Side-chain replacements in a nanobody directed at PulF

The site on PulF, a type II secretory pathway component from Rhodobacterales, posed a mixed chemical problem. A valine-rich strand offered both nonpolar side chains and polar backbone groups, and it was flanked by a largely nonpolar helical patch and by a helix bearing charges of both signs. A binder had to accommodate all three surfaces at once. All structures and changes in binding described here were predictions of a computational model, not experimental observations.

Target sequence, possibly a single domain of the protein: MTEEKKPKRPQQVFTLVIEVGRCAGDGLPKGATGAALMCYASGVDEAEAVRETVALLKTADMAPLDVSGYGTLEERLANGDEIDAEERALMQRALAENSVVVAQVTPFYD

Starting nanobody (VHH) sequence: DVQLVESGGGLVQPGGSLRLSCAASGRTFSAYDMGWFRQAPGKAREFVVAISWDGDTYDAVSLEGRFTISRDNAKNTVYLQINSLRPEDTAVYYCASLHLVPDDGGEILPIPLYWGQGTLVTVSS

Structure prediction before any mutation:
């Protein structure tokens, strides 16, 4: 008899895009006015994933200005997104470490 | 969440070599990209070299391959081998955990998250 239980709200990996402005020491390219950062964040819900992501970016001396949520892995697949092996690996990394992975930076040059 | 402790700094003569170590604790080391930065007196901190979580390396072109990074995931340690030391290499060397993130032009940006306390390297004749 096996009683393997899972949490009712297990950790999931959320895809988030964070718009950041500029701060001294933020590591963004010279001349950029800000950036969009694609992140994979572990959380039991989107609110937790967002809080953890914002906290991490502030640790990196960045200035988060806005957040767009794109859902969990399951939700993205249900919406028809194609998620290749590299992206899945980054999502697994975020989930396994209960952390946030910054997957891509897109600088703005307005 | 991640604590980083550098060691191995000291006084060396020009042309010498030095090996720095960075011991990581906290969250699982193998999940992070790692890197080394340095800061000479009165100058901005600058990127030296990084190694991805899966072992690829990225170095600052201006350093002419004299700096080699490696990692030992079993020991949660990152190493920096510095060869052919020059007086202009004098700086405080910082270990960092970071994300190596591609931009839309394909260039890899090191985005630092956590910093060590630094270890001083002095190159003097």
């Amino acid at each position: 008899m096996t009683e393997e239980k899972k949490p009712k709200r297990p950790q999931q990996v959320f895809t988030l895009v964070i718009e950041v402005g500029r701060c001294a020491g933020d590591g963004l390219p010279k001349g950029a006015t800000g950036a969009a950062l694609m992140c994979y964040a572990s959380g039991v819900d989107e609110a937790e994933a967002v809080r953890e992501t914002v906290a991490l970016l502030k640790t990196a001396d960045m200035a988060p200005l806005d957040v767009s949520g794109y859902g969990t892995l399951e939700e993205r697949l249900a919406n028809g997104d194609e998620i290749d092996a590299e992206e899945r690996a980054l999502m697994q990394r975020a989930l396994a470490e209960n952390s946030v992975v910054v997957a891509q930076v897109t600088p703005f040059y307005d | 969440d991640v604590q980083l402790v550098e060691s191995g700094g000291g006084l060396v003569q020009p042309g010498g070599s030095l090996r720095l170590s960075c011991a990581a604790s906290g969250r699982t080391f193998s999940a992070y990209d790692m890197g080394w930065f340095r800061q000479a007196p009165g100058k901005a901190r600058e990127f030296v070299v990084a190694i991805s979580w899966d072992g690829d390396t990225y170095d600052a072109v201006s350093l002419e391959g004299r700096f080699t990074i490696s990692r030992d995931n079993a020991k949660n340690t990152v190493y920096l081998q510095i060869n052919s030391l020059r007086p202009e290499d004098t700086a405080v060397y910082y270990c960092a955990s970071l994300h190596l993130v591609p931009d839309d032009g394909g260039e890899i940006l090191p985005i630092p998250l956590y910093w060590g306390q630094g270890t001083l390297v002095t190159v003097s004749s």

Residues were numbered sequentially along each chain, not by an antibody scheme. In the starting design, the binder's CDR3 loop lay along the target strand from V100 to P107 and reached target L56, T59 and M62. CDR1 and W53 of CDR2 met target R93 and E97 on the charged helix. Each trial applied replacements to the running best, initially the starting design, and was compared with it.

Trial 1. R27T/H99I/I111V was predicted to bind far more weakly. Binder R27 in CDR1 had hydrogen-bonded to the backbone of target N98. In CDR3, H99 had bonded to the backbone of target V100, and I111 had rested against target M62. Isoleucine cannot make a side-chain hydrogen bond and the other two replacements shortened their side chains, but the variant could not be placed reliably and no single cause was established.

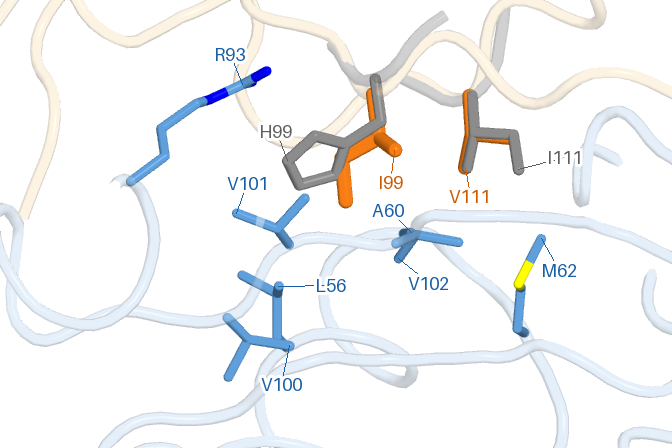
H99I and I111V laid onto the earlier pose near target M62 and V100 to V102, with old side chains gray, new ones orange and target residues blue. Each close-up shows one of several predicted models, with close polar atoms joined by dashes; only those that persist from model to model count as bonds in the text.

Trial 2. With H99P alone, the modelled interaction became much weaker. The histidine had lain against target V101 and V102 while bonding to the V100 backbone, and no dependable binding geometry remained without it. Proline lacks a polar side chain and restricts the backbone, either of which could have disturbed the start of CDR3.

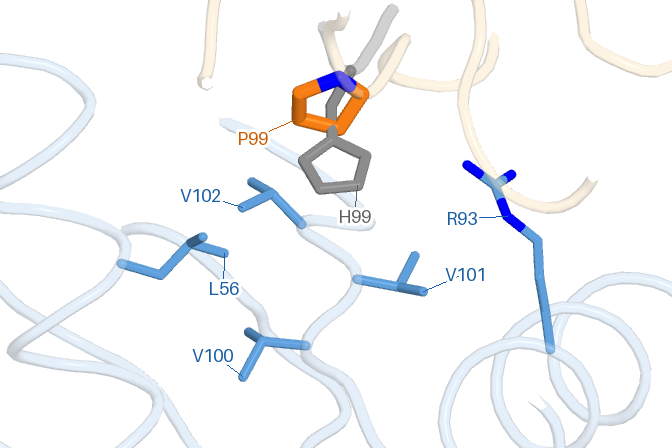
H99P laid onto the earlier pose, with target L56, R93 and V100 to V102.

Trial 3. D103I/L109W/I111G greatly reduced predicted binding. These CDR3 positions had contacted target V105 and P107, P29 and V105, and M62, respectively. Glycine removed the side chain facing M62, and tryptophan added considerable bulk. The model gave no trustworthy complex from which to separate these effects.

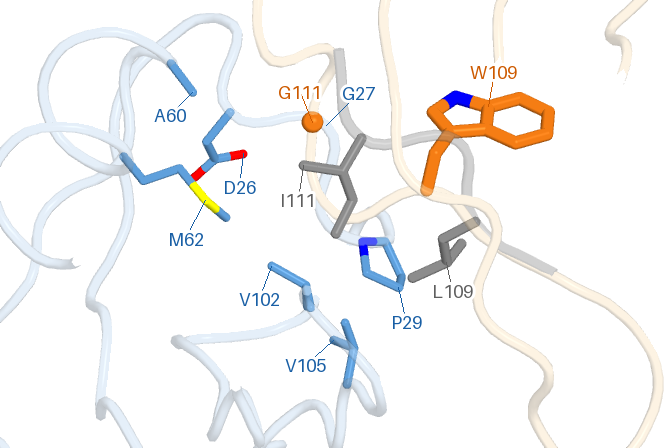
L109W and I111G near target P29, M62 and V105.

Trial 4. S30R/L109Y/I111L improved predicted binding and became the running best. In CDR1, S30 had made no steady contact, whereas R30 grazed target E97. Binder Y109 kept the contacts with target P29 and V105, and L111 kept the one with M62. The new shapes may have fitted these nonpolar surfaces better, but the nearly unchanged contacts did not explain the gain.

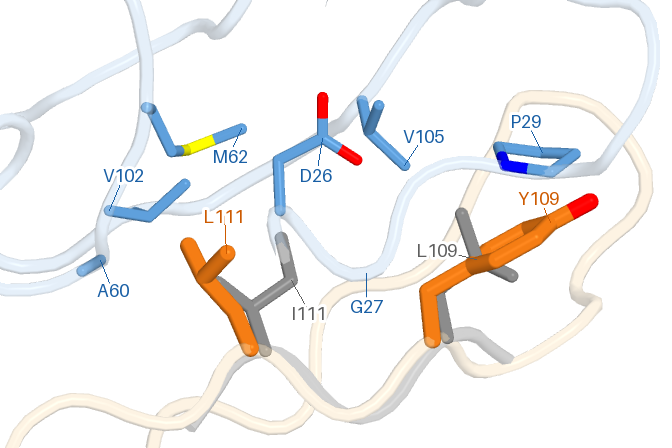
L109Y and I111L near target G27, P29, M62 and V105.

Trial 5. H99N/P102V was predicted to bind more tightly, and both replacements were carried forward. Binder H99 had touched target L56 and V102 and bonded to the V100 backbone; N99 instead bonded to the backbone of target V102 and lay against that residue. Binder P102 had paired backbone to backbone with target V105, while the valine paired with both A103 and V105.

Nearby, binder V101 gained contact with target A103, D104 exchanged a hydrogen bond to target Q104 for backbone pairing with V105, and Y109 bonded to the target G27 backbone. Binder D103 lost contact with V105. Valine has the backbone NH that proline lacks, so fuller strand pairing was a plausible explanation, although neither replacement was tested alone.

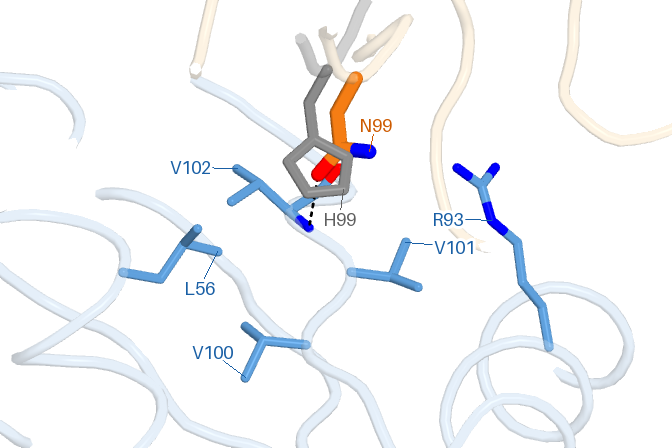
H99N with target L56, R93 and V100 to V102.

Trial 6. D33Y was predicted to bind much worse. In the running best, D33 of CDR1 formed a salt bridge with target R93. The tyrosine found no steady partner, and the binder adopted a different pose. This suggested that the small, negatively charged side chain helped to fix the binder's orientation.

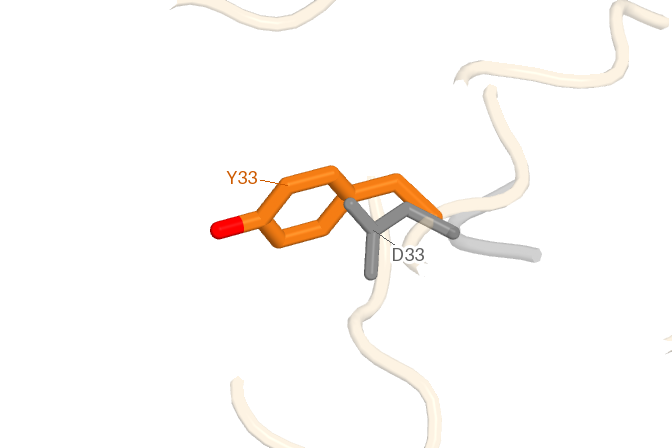
D33Y with the old binder laid onto the new pose, where no target residue is close enough to be drawn.

Trial 7. L113V made the modelled interaction far weaker. Binder L113 in CDR3 had rested against target L56 and A60, and the variant had no reliable placement. Valine is also nonpolar, but it is shorter and branches closer to the backbone, so it probably could not fill the space against this helix.

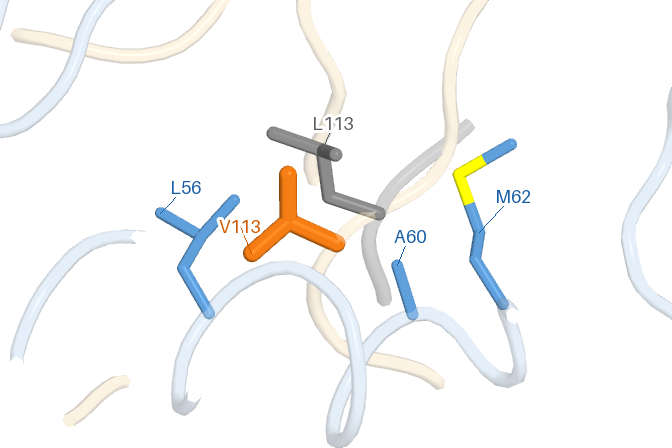
L113V beside target L56, A60 and M62.

Trial 8. Predicted binding fell sharply with Y32P/P112S. Binder Y32 in CDR1 had only brushed target L56 and R93, and P112 in CDR3 had lightly touched G27, A60 and M62. Such marginal contacts did not explain why the complex became uncertain. Adding a proline to one loop and removing one from another may have altered their shapes.

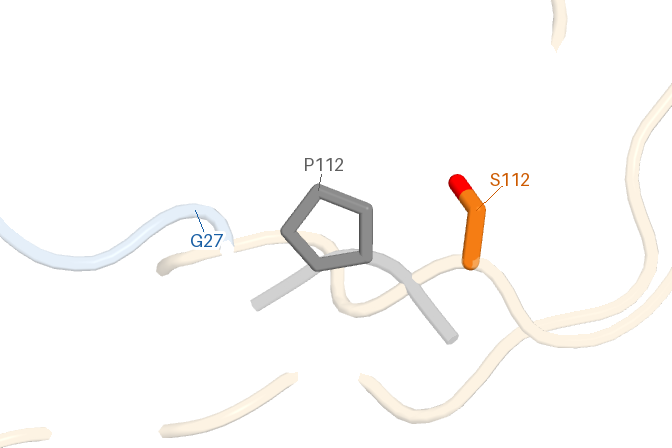
P112S near target G27.

Trial 9. D33Y/D104L/Y109S was greatly inferior by the score. Binder D33 had supplied the salt bridge to target R93, and D104 had paired with the V105 backbone. Y109 had bonded to target G27 and covered L28, P29 and V105, more than serine could span. No credible pose emerged, and since D33Y had been damaging alone, the other two replacements could not be judged.

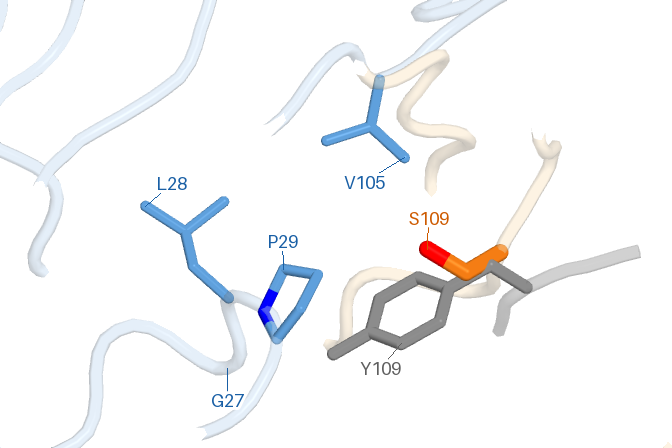
Y109S laid onto the earlier pose, with target G27, L28, P29 and V105.

Trial 10. With L113F, the modelled interaction grew stronger, and this variant became the running best. Phenylalanine contacted target L56 and A60, as leucine had. Elsewhere, binder R30 formed a salt bridge with target E97, and Y109 lost contact with P29. Together with the valine result, this suggested that the helical patch favored a larger nonpolar side chain at binder position 113.

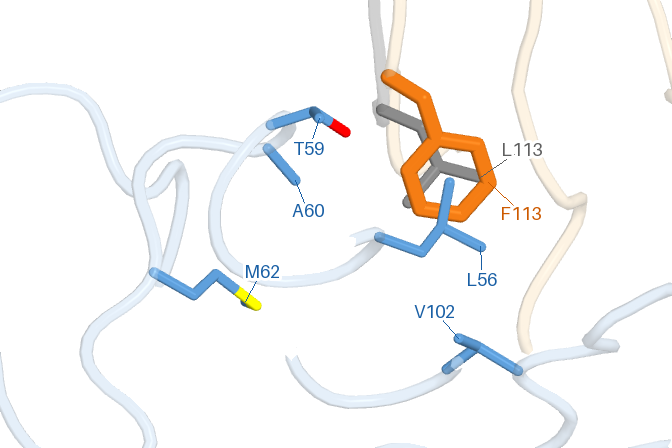
L113F with target L56, T59, A60, M62 and V102.

Trial 11. D33F/V101K/Y109L was predicted to bind far worse. The binder moved to a different pose, in which F33 had no steady contact in place of the salt bridge to target R93. Binder V101 had lain along target V102 to V105, whereas K101 formed salt bridges with target D84 and E86. L109 merely grazed D84, where the tyrosine had bonded to G27. The new charge pairs apparently did not compensate for the original interface.

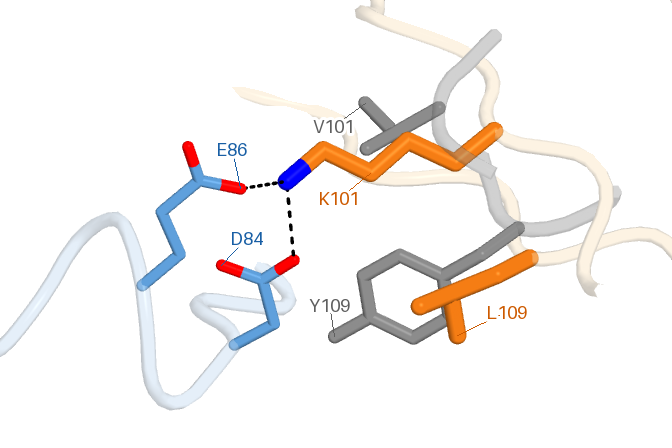
V101K and Y109L with the old binder laid onto the new pose, near target D84 and E86.

Trial 12. Y114A caused a large reduction in predicted binding. The CDR3 tyrosine had covered target L56 and T59, while alanine only just reached T59. Although binder Y109 regained contact with target P29, R30 lost its salt bridge and binder V102 lost its backbone bonds to target A103 and V105. The ring therefore seemed to support the interface well beyond its own contacts.

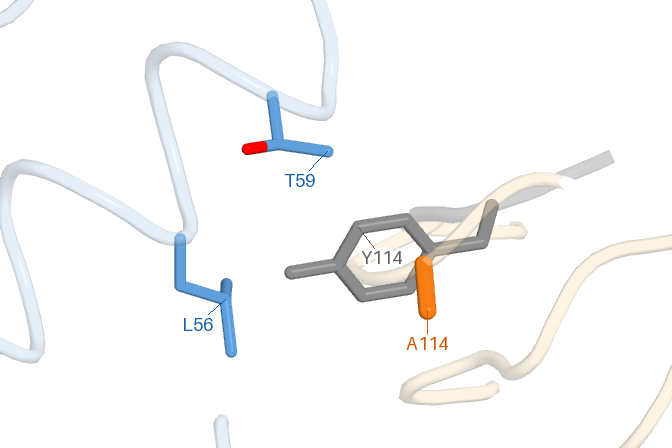
Y114A beside target L56 and T59.

Trial 13. For L100N/V101A/F113Y, the modelled interaction was much weaker. Binder L100 had made slight contact with target V102, V101 had lain along the target strand, and F113 had covered L56 and A60. The replacements removed nonpolar surface at the strand and added a hydroxyl at the helical patch. Either could have been costly, but the placement was too uncertain to tell.

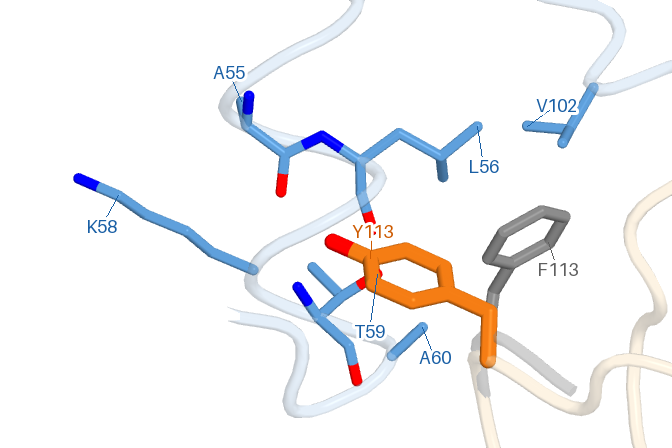
F113Y laid onto the earlier pose, with target A55, L56, K58, T59, A60 and V102.

Trial 14. R30M left predicted binding essentially unchanged and was not carried forward. Methionine lay against target E97, replacing the arginine's salt bridge with simple packing. That bridge thus appeared dispensable, and was probably not the main source of the gain in trial 10.

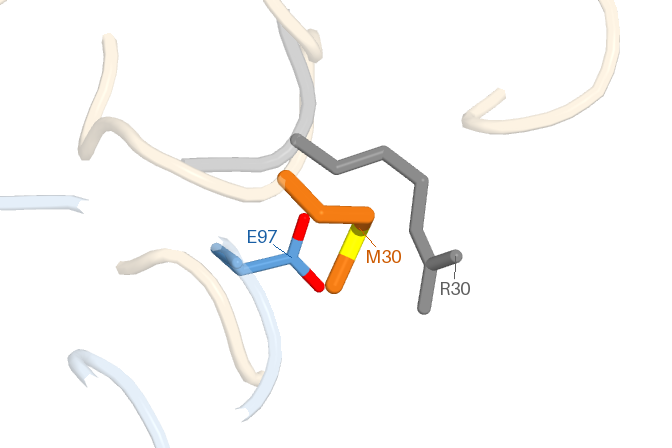
R30M beside target E97.

Trial 15. V102E/Y109F was about level by the score, so the running best stood. Binder E102 kept both backbone bonds to target A103 and V105, despite lying near the like charge of target E86. Binder F109 lost the hydrogen bond to G27 but rested against V105. Unless the two effects offset each other, backbone pairing mattered more than the side chain at position 102, and the tyrosine hydroxyl was optional.

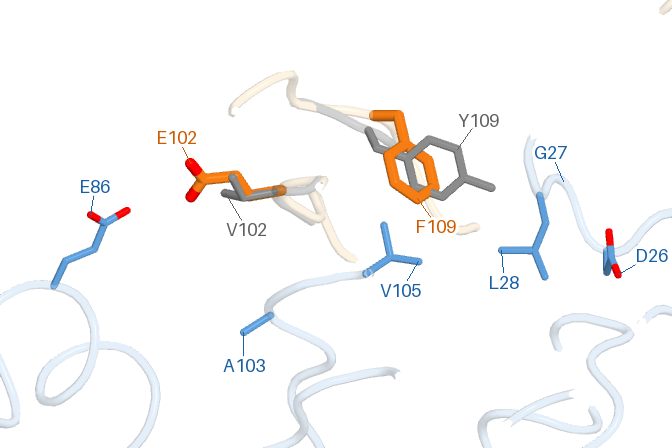
V102E and Y109F near target G27, E86, A103 and V105.

Trial 16. D33N/N99Y was predicted to bind much more weakly. Asparagine removed the charge that binder D33 had presented to target R93, and tyrosine put a large ring where N99 had bonded to the target V102 backbone. The model could not settle on a reliable complex, and the two contributions remained unresolved.

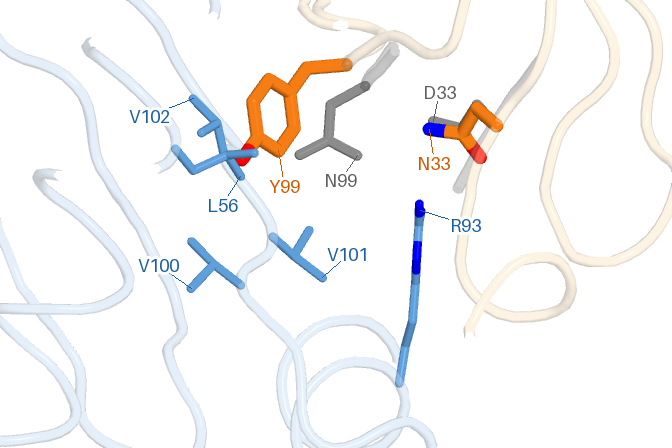
N99Y and D33N laid onto the earlier pose, with target L56, R93 and V100 to V102.

The best design overall came from trial 10 and carried S30R/H99N/P102V/L109Y/I111L/L113F. It was predicted to bind far more tightly than the starting design, with a confidently modelled interface.

Final sequence: DVQLVESGGGLVQPGGSLRLSCAASGRTFRAYDMGWFRQAPGKAREFVVAISWDGDTYDAVSLEGRFTISRDNAKNTVYLQINSLRPEDTAVYYCASLNLVVDDGGEIYPLPFYWGQGTLVTVSS

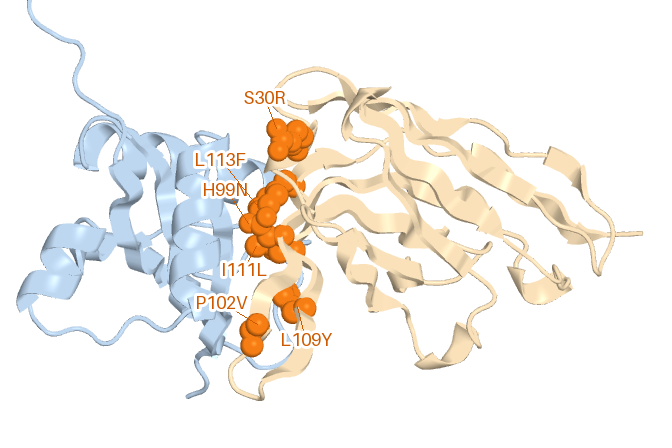
The whole final complex, with the target pale blue, the binder pale orange and side chains that differ from the start as orange spheres.

At the target strand, the predictions favored backbone pairing from binder positions 102 and 104, with a non-proline residue at 102, a compact hydrogen-bonding asparagine at 99 and nonpolar V101 alongside. Much of this evidence came from combined replacements. At the patch around target L56, T59, A60 and M62, they favored substantial nonpolar or aromatic side chains: F113 and Y114, each supported by single replacements, together with L111. At target R93, they favored the negative charge of binder D33, with A31 and W53 also in contact. Position 30 accepted arginine or methionine, and position 109 appeared to accept tyrosine or phenylalanine. The changes to avoid, according to the model, were proline at 99, smaller side chains at 113 or 114, and replacement of D33, which accompanied a large predicted loss in every variant that included it.